Edits to a nanobody against a YdhG-like protein

How does a binder grip a surface where a few hydrophobic side chains lie among many charged ones? Covering the first kind risks stripping water from the second, which then need new polar partners. That is the problem posed by this site, a patch of helices and loops on a YdhG-like domain-containing protein from Bacteroidota.

Target sequence: MAKKTLVNAETEKDVHAFVETVQNEKRKADAKILLEVFKEVTGKEAKMWGKNMIGYGKYSYQRKNGDEFEWFRTGFSPAKAHMSLYMTYDVNTETELLNNLGKHKTGKGCLYVKSLSDVDMNILKQLIEKSYQLKR

Starting nanobody (VHH): QVQLVESGGGLVQPGGSLRLSCAASGFTLSHYVMIWVRQAPGKGPEWIAYIYGSVVIYRDDSTKGRFTISRDNAKNTLYLQMTSLKPEDTALYYCARYNNVSRGSGYRGPGTQVTVSS

Co-folded model of the target and the binder:
């Protein structure tokens, strides 16, 4: 099967330059913290994916037509209203971790926080590690 | 029991230098984002610098180039090296653990006073 590239695939864009474009200063500082946290937990370097996603690690998957694609294992994106954390599995199954995390919201495969000062760093690292280690 | 204790403040003349220390106990300092904050009378708190692990994450523009945040992991101690001190640097300086469940500046020390005056 031939490998195909997604529209929002990994790019050569400079991750640090992208983070410097974040206008909200606290969100920018939190993004810089997450760069180090994700690197520590995953052992991987940050890569830009699409316009505004920062991804760590890669995996391949196959769509129904037999084409193979790549995606990042875990990552984040500094958005206007919140920090988006791409957990890539239903994080709501982590009831105990979420109850101890601090202020957050969840979506399908995503965790949202307004500020890292609202969350426990050790709990967050565990969620990131589980996201990274997920078998695919 | 998490504890942070600052030291090294005092009275210093303009242009002088001080090194503030923040001794941490009850947790491993390098596992958390640590910050130095100052608060002058009648003003709100001012965040000076953040450090995570060995990496300085943020520095406030007003003290950039004059103040340096660092740490010593063996002593579990955070530092703020201050140089070229000015009267407007007069404030209570304290360290805090940034990301914690207790919300706000949940774990902070009592602070150490720095007074810059002729």
């Amino acid at each position: 099967m031939a490998k195909k590239t997604l529209v929002n695939a990994e790019t050569e864009k400079d991750v640090h330059a992208f983070v410097e474009t974040v206008q909200n200063e606290k969100r920018k500082a939190d993004a810089k913290i997450l760069l180090e946290v994700f690197k520590e937990v995953t052992g991987k370097e940050a890569k830009m994916w699409g316009k505004n996603m920062i991804g760590y690690g890669k995996y391949s998957y196959q769509r129904k037509n037999g084409d193979e694609f790549e995606w990042f294992r875990t990552g984040f994106s500094p958005a206007k209203a919140h920090m988006s954390l791409y957990m890539t599995y239903d994080v709501n199954t982590e009831t105990e971790l979420l109850n101890n995390l601090g202020k957050h919201k969840t979506g399908k495969g995503c965790l949202y926080v307004k500020s890292l000062s609202d969350v426990d760093m050790n709990i967050l690292k565990q969620l990131i590690e589980k996201s990274y280690q997920l078998k695919r | 029991q998490v504890q942070l204790v600052e030291s090294g403040g005092g009275l210093v003349q303009p242009g002088g230098s001080l090194r503030l220390s923040c001794a941490a106990s009850g947790f491993t300092l390098s596992h958390y984002v640590m910050i130095w904050v100052r608060q002058a009378p009648g003003k709100g708190p001012e965040w000076i610098a953040y450090i995570y692990g060995s990496v300085v994450i943020y520095r406030d523009d007003s003290t950039k180039g004059r103040f340096t945040i660092s740490r010593d992991n063996a002593k579990n101690t955070l530092y703020l090296q201050m140089t070229s001190l000015k009267p407007e640097d007069t404030a209570l300086y304290y360290c805090a653990r940034y990301n914690n469940v207790s919300r706000g500046s949940g774990y902070r020390g009592p602070g150490t006073q720095v007074t810059v005056s002729s």

Every structure here is predicted, and every outcome is computed at the modelled interface rather than measured. Numbering runs sequentially along each chain, following no antibody scheme. Each mutant is made from the current lead, initially the starting nanobody, and compared with it. Residues belong to the binder unless marked as the target's.

1. What does Y98F do in CDR3? Prediction: The mutant scores far below the current lead. Y98 hydrogen-bonds to target D30 and rests against target I33, L116 and S117. Phenylalanine keeps the ring but lacks the hydroxyl, which suggests that this group matters, although the mutant cannot be placed reliably enough to show why.

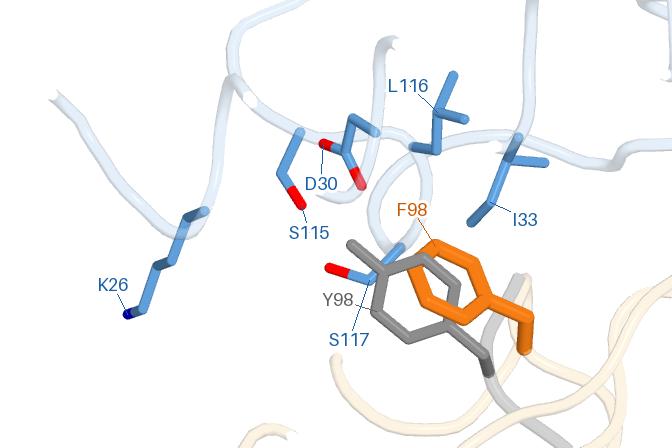
Y98F near target D30, I33 and S117, with the old side chain gray, the new one orange and target residues blue. In every panel, a dashed line is a polar contact in that particular model; the discussion ignores those that don't recur across predictions.

2. How does Y52L/Y98I, which makes two aromatic residues aliphatic, fare? Prediction: The modelled interface deteriorates sharply. Y52 in CDR2 lies against target E36 and V37 and hydrogen-bonds to target E40 and K125. Both tyrosines lose ring and hydroxyl together, and no dependable complex emerges, so the blame cannot be divided.

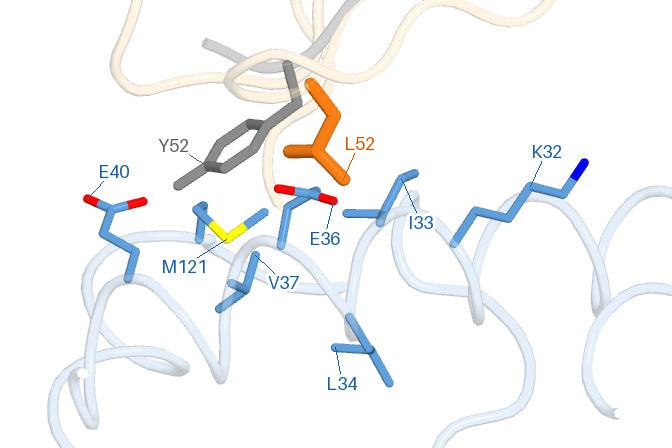
Y52L laid onto the earlier design's pose, near target E36, V37 and E40.

3. What follows from V33F in CDR1? Prediction: This mutant falls far below the current lead. The binder's V33 sits against target I33, a pairing of compact hydrophobic groups. A phenyl ring may be too bulky here, though the mutant's placement is too uncertain to confirm a clash.

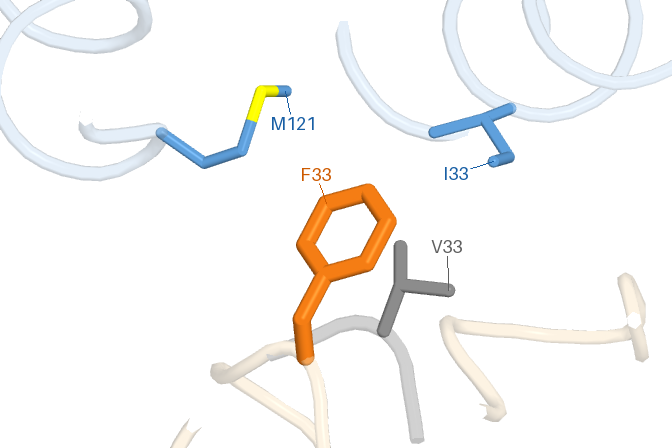
V33F with target I33 and M121.

4. What if N99G removes a CDR3 side chain? Prediction: The modelled interface improves, and this mutant becomes the current lead. N99 leans on target M121, whereas glycine only grazes target L116, S117 and V119. Neighbouring N100 gains a backbone-to-backbone hydrogen bond with target S117, so the benefit may come from how the loop settles.

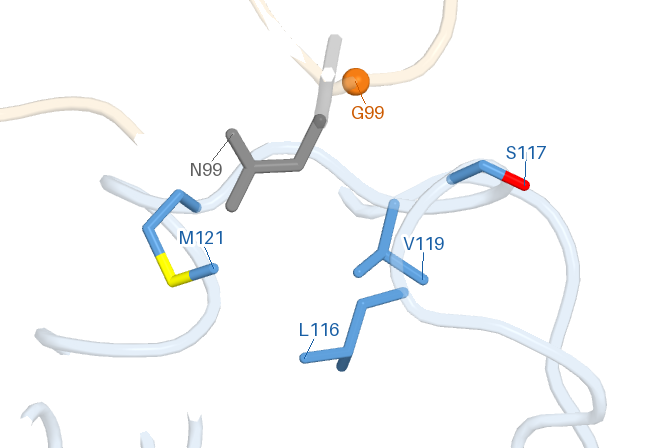
N99G with target L116, S117, V119 and M121.

5. How does Y52I compare? Prediction: It scores far below the current lead. The tyrosine contacts target E36, V37 and K125 and hydrogen-bonds to target E40 and K125. With isoleucine, no clear binding arrangement appears, plausibly because a short, branched hydrocarbon supplies neither the reach nor the polar tip.

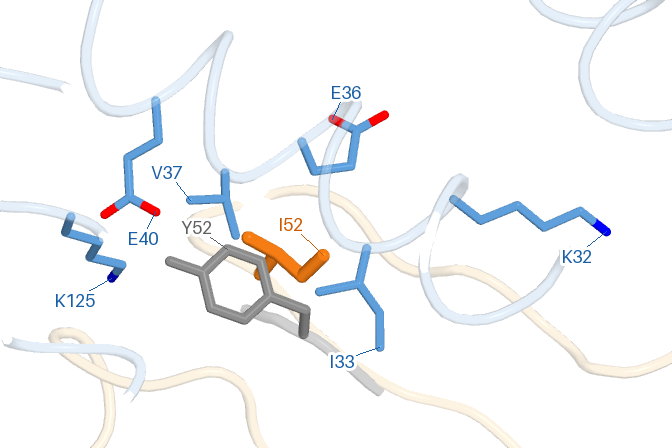
Y52I with target E36, V37, E40 and K125.

6. What comes of Y50T/Y52F in CDR2? Prediction: The modelled interface deteriorates greatly. Y50 brushes target A29 and I33, and threonine keeps only the light contact with the latter. F52 preserves the ring's packing but loses the hydrogen bonds to target E40 and K125. That loss is a likely cause, though this pair does not separate the edits.

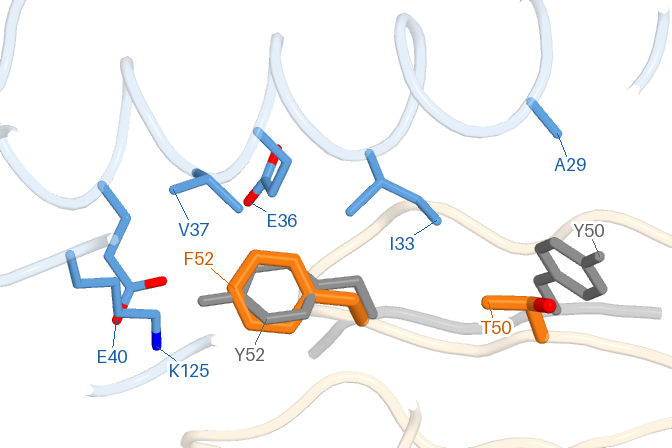
Y50T/Y52F with target A29, I33, E40 and K125.

7. Where does G99P/N100F in CDR3 rank? Prediction: Far below the current lead. G99 makes only faint contacts, but N100 hydrogen-bonds to the backbone of target S117 and D118. The mutant has no trustworthy placement. Proline restricts the backbone and phenylalanine replaces a polar amide, so either might upset the fit between the loops.

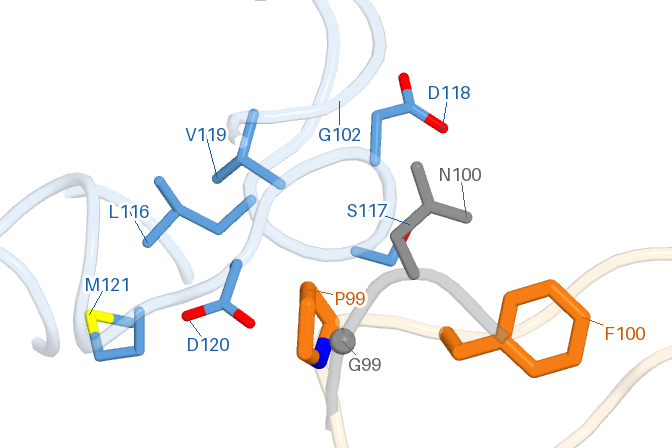
G99P/N100F with target S117, D118 and V119.

8. What does R103N/S105G change further along CDR3? Prediction: The mutant scores about level with the current lead and is not carried forward. Neither original residue touches the target consistently. N103 now contacts the target's N100 and hydrogen-bonds to its backbone, G105 skims target D120, and Y50 settles against target I33. Extra contacts need not make a better interface.

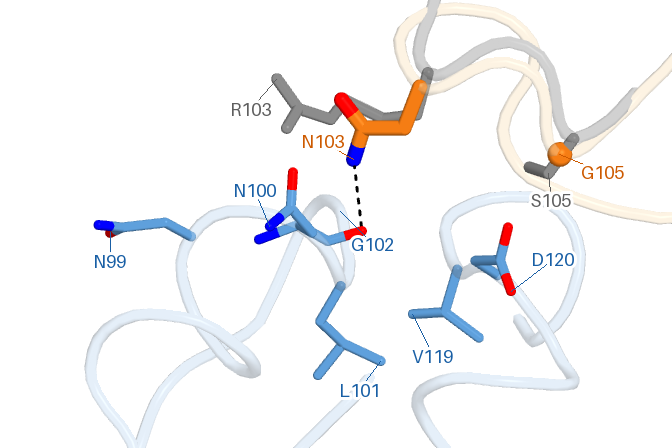
R103N/S105G with target N100, G102 and D120.

9. What happens when V56K puts a charge in CDR2? Prediction: The mutant scores above the current lead and replaces it. Neither valine nor lysine holds a steady contact with the target. Elsewhere, Y50 meets target K26, Y52 meets target I33, and the S54 backbone hydrogen-bonds to target E36. Meanwhile Y98 loses target D30 and I33, and N100 loses its backbone bond with target S117. The effect seems indirect, and these exchanges do not clearly explain it.

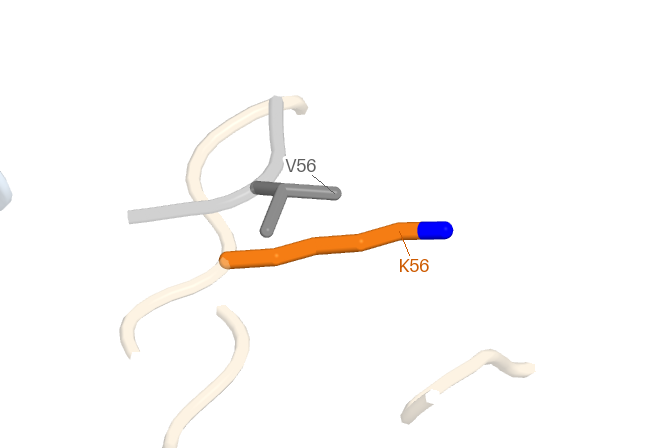
V56K, with no target residue close enough to be drawn.

10. How does H31N/G99R, spanning CDR1 and CDR3, perform? Prediction: The modelled interface improves, so both edits join the current lead. H31 makes only glancing contacts, while N31 forms a backbone hydrogen bond to target K125. Like glycine, R99 bonds to the backbone of target S117, and it also lies against target V119. Among other shifts, N100 regains its backbone bond with target S117. Either edit, or both, could account for the gain.

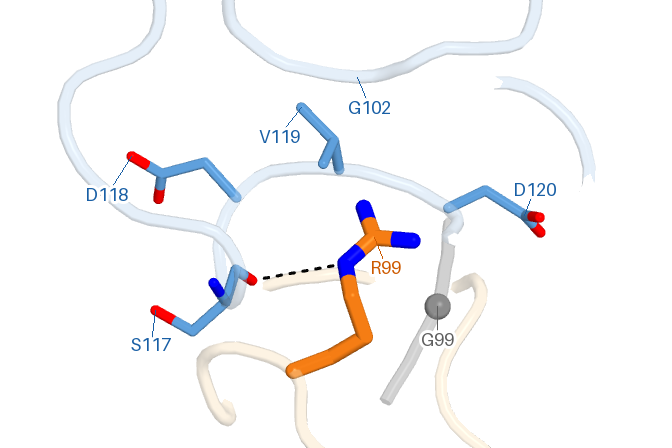
G99R near target S117, D118 and V119, with the old binder laid onto the new pose.

11. What does Y52F do alone? Prediction: It scores far below the current lead. The ring still sits against target I33, E36, V37 and K125, but the hydrogen bonds to target E40 and K125 disappear. Only the hydroxyl is removed, which strongly suggests that these charged groups need a polar partner as well as packing.

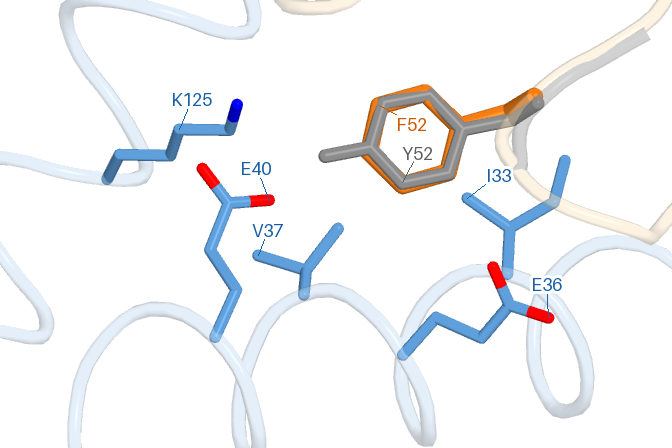
Y52F with target I33, E36, V37, E40 and K125.

12. What is the effect of R99K/R103S in CDR3? Prediction: The modelled interface holds about steady, and the current lead stays. Lysine keeps the positive charge but merely brushes target S117, giving up arginine's hydrogen bond there and its contact with target V119. Position 103 has no lasting contact either way. The R99 side-chain contacts therefore appear dispensable in this pairing.

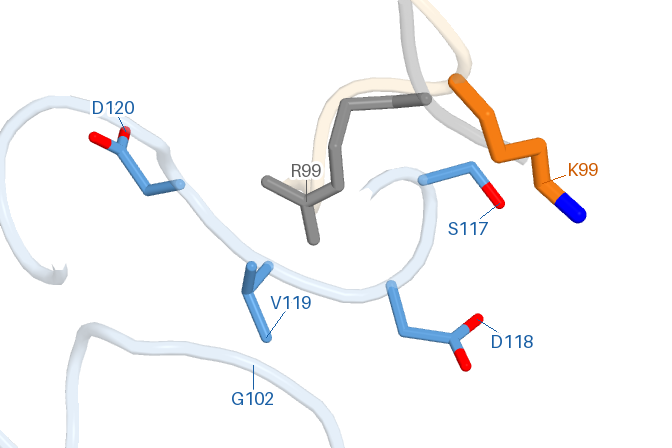
R99K with target S117, D118 and V119.

13. What if G53L adds a side chain in CDR2? Prediction: The modelled interface deteriorates severely. Glycine lightly touches target E36, and leucine adds only a faint contact with target E40. Next door, S54 loses both hydrogen bonds to target E36. Hydrophobic bulk beside these acidic residues may push the loop out of its bonding geometry.

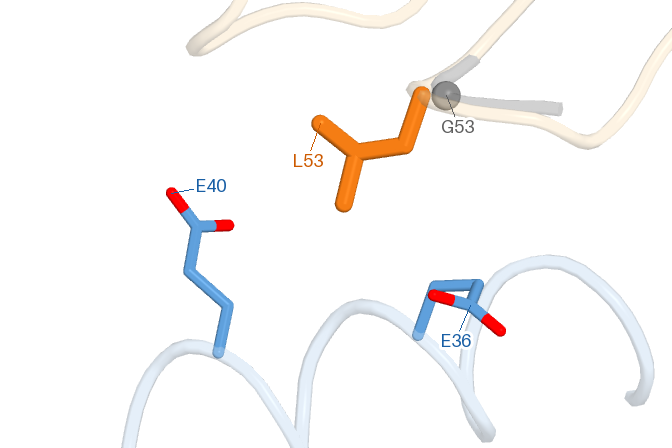
G53L with target E36 and E40.

14. How does V33R in CDR1 fare? Prediction: The mutant lands far below the current lead. Valine offers target I33 a small nonpolar partner, whereas arginine yields no reliable model of the complex. Taken with V33F, this suggests limited room, and burying a charge may add to the cost.

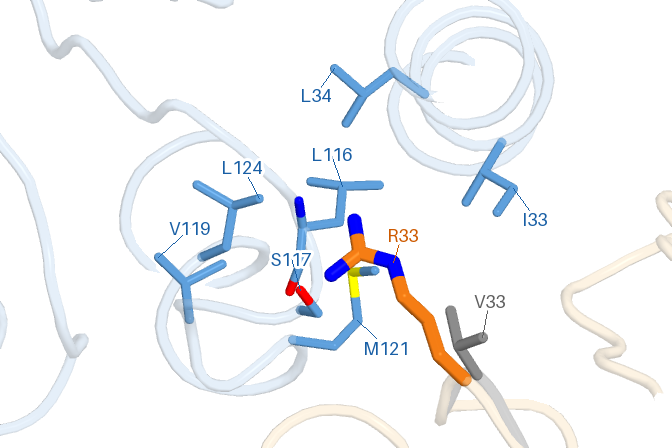
V33R laid onto the earlier design's pose, near target I33, L116 and M121.

15. What results from I57G/R99K? Prediction: It scores far below the current lead. I57 in CDR2 rests on target A29, a contact that glycine gives up, and K99 again only grazes target S117. V55 also loses target I33, although Y50 gains target A29 and Y98 bonds to target D30. Since R99K is tolerated alongside R103S, lost CDR2 packing is the likelier cause, but I57G is not tested alone.

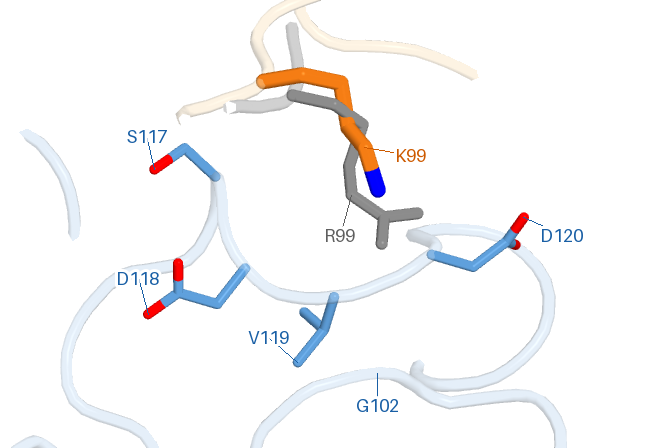
R99K with target S117, V119 and D120.

The best design overall is mutant 10, which carries H31N/V56K/N99R relative to the start. It scores far above the starting nanobody, and its interface is predicted with confidence.

Final sequence: QVQLVESGGGLVQPGGSLRLSCAASGFTLSNYVMIWVRQAPGKGPEWIAYIYGSVKIYRDDSTKGRFTISRDNAKNTLYLQMTSLKPEDTALYYCARYRNVSRGSGYRGPGTQVTVSS

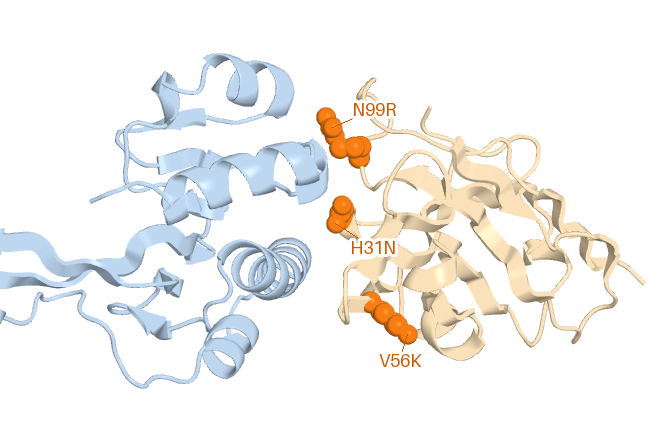
The whole final complex, with the target pale blue, the binder pale orange and the side chains that differ from the start as orange spheres.

What does this target want from a binder? Against its helices, the predictions favor tyrosine at binder position 52, with a ring to cover target I33 and V37 and a hydroxyl for target E40 and K125. Around it, they favor compact V33 against target I33, hydrophobic packing from V55 and I57, and glycine at 53 beside the S54 that bonds to target E36.

Along target residues 117 to 119, the predictions favor keeping Y98 and a CDR3 that can hydrogen-bond through N100. Position 99 accommodates glycine, arginine or lysine, and the paired edits involving 103 and 105 change little. Lysine is preferred to valine at 56 despite lacking a steady contact, while N31 is supported only together with R99.

The predictions argue against removing the hydroxyl at 52 or 98, placing large side chains at 33 or 53, and making the paired edits G99P/N100F or I57G/R99K.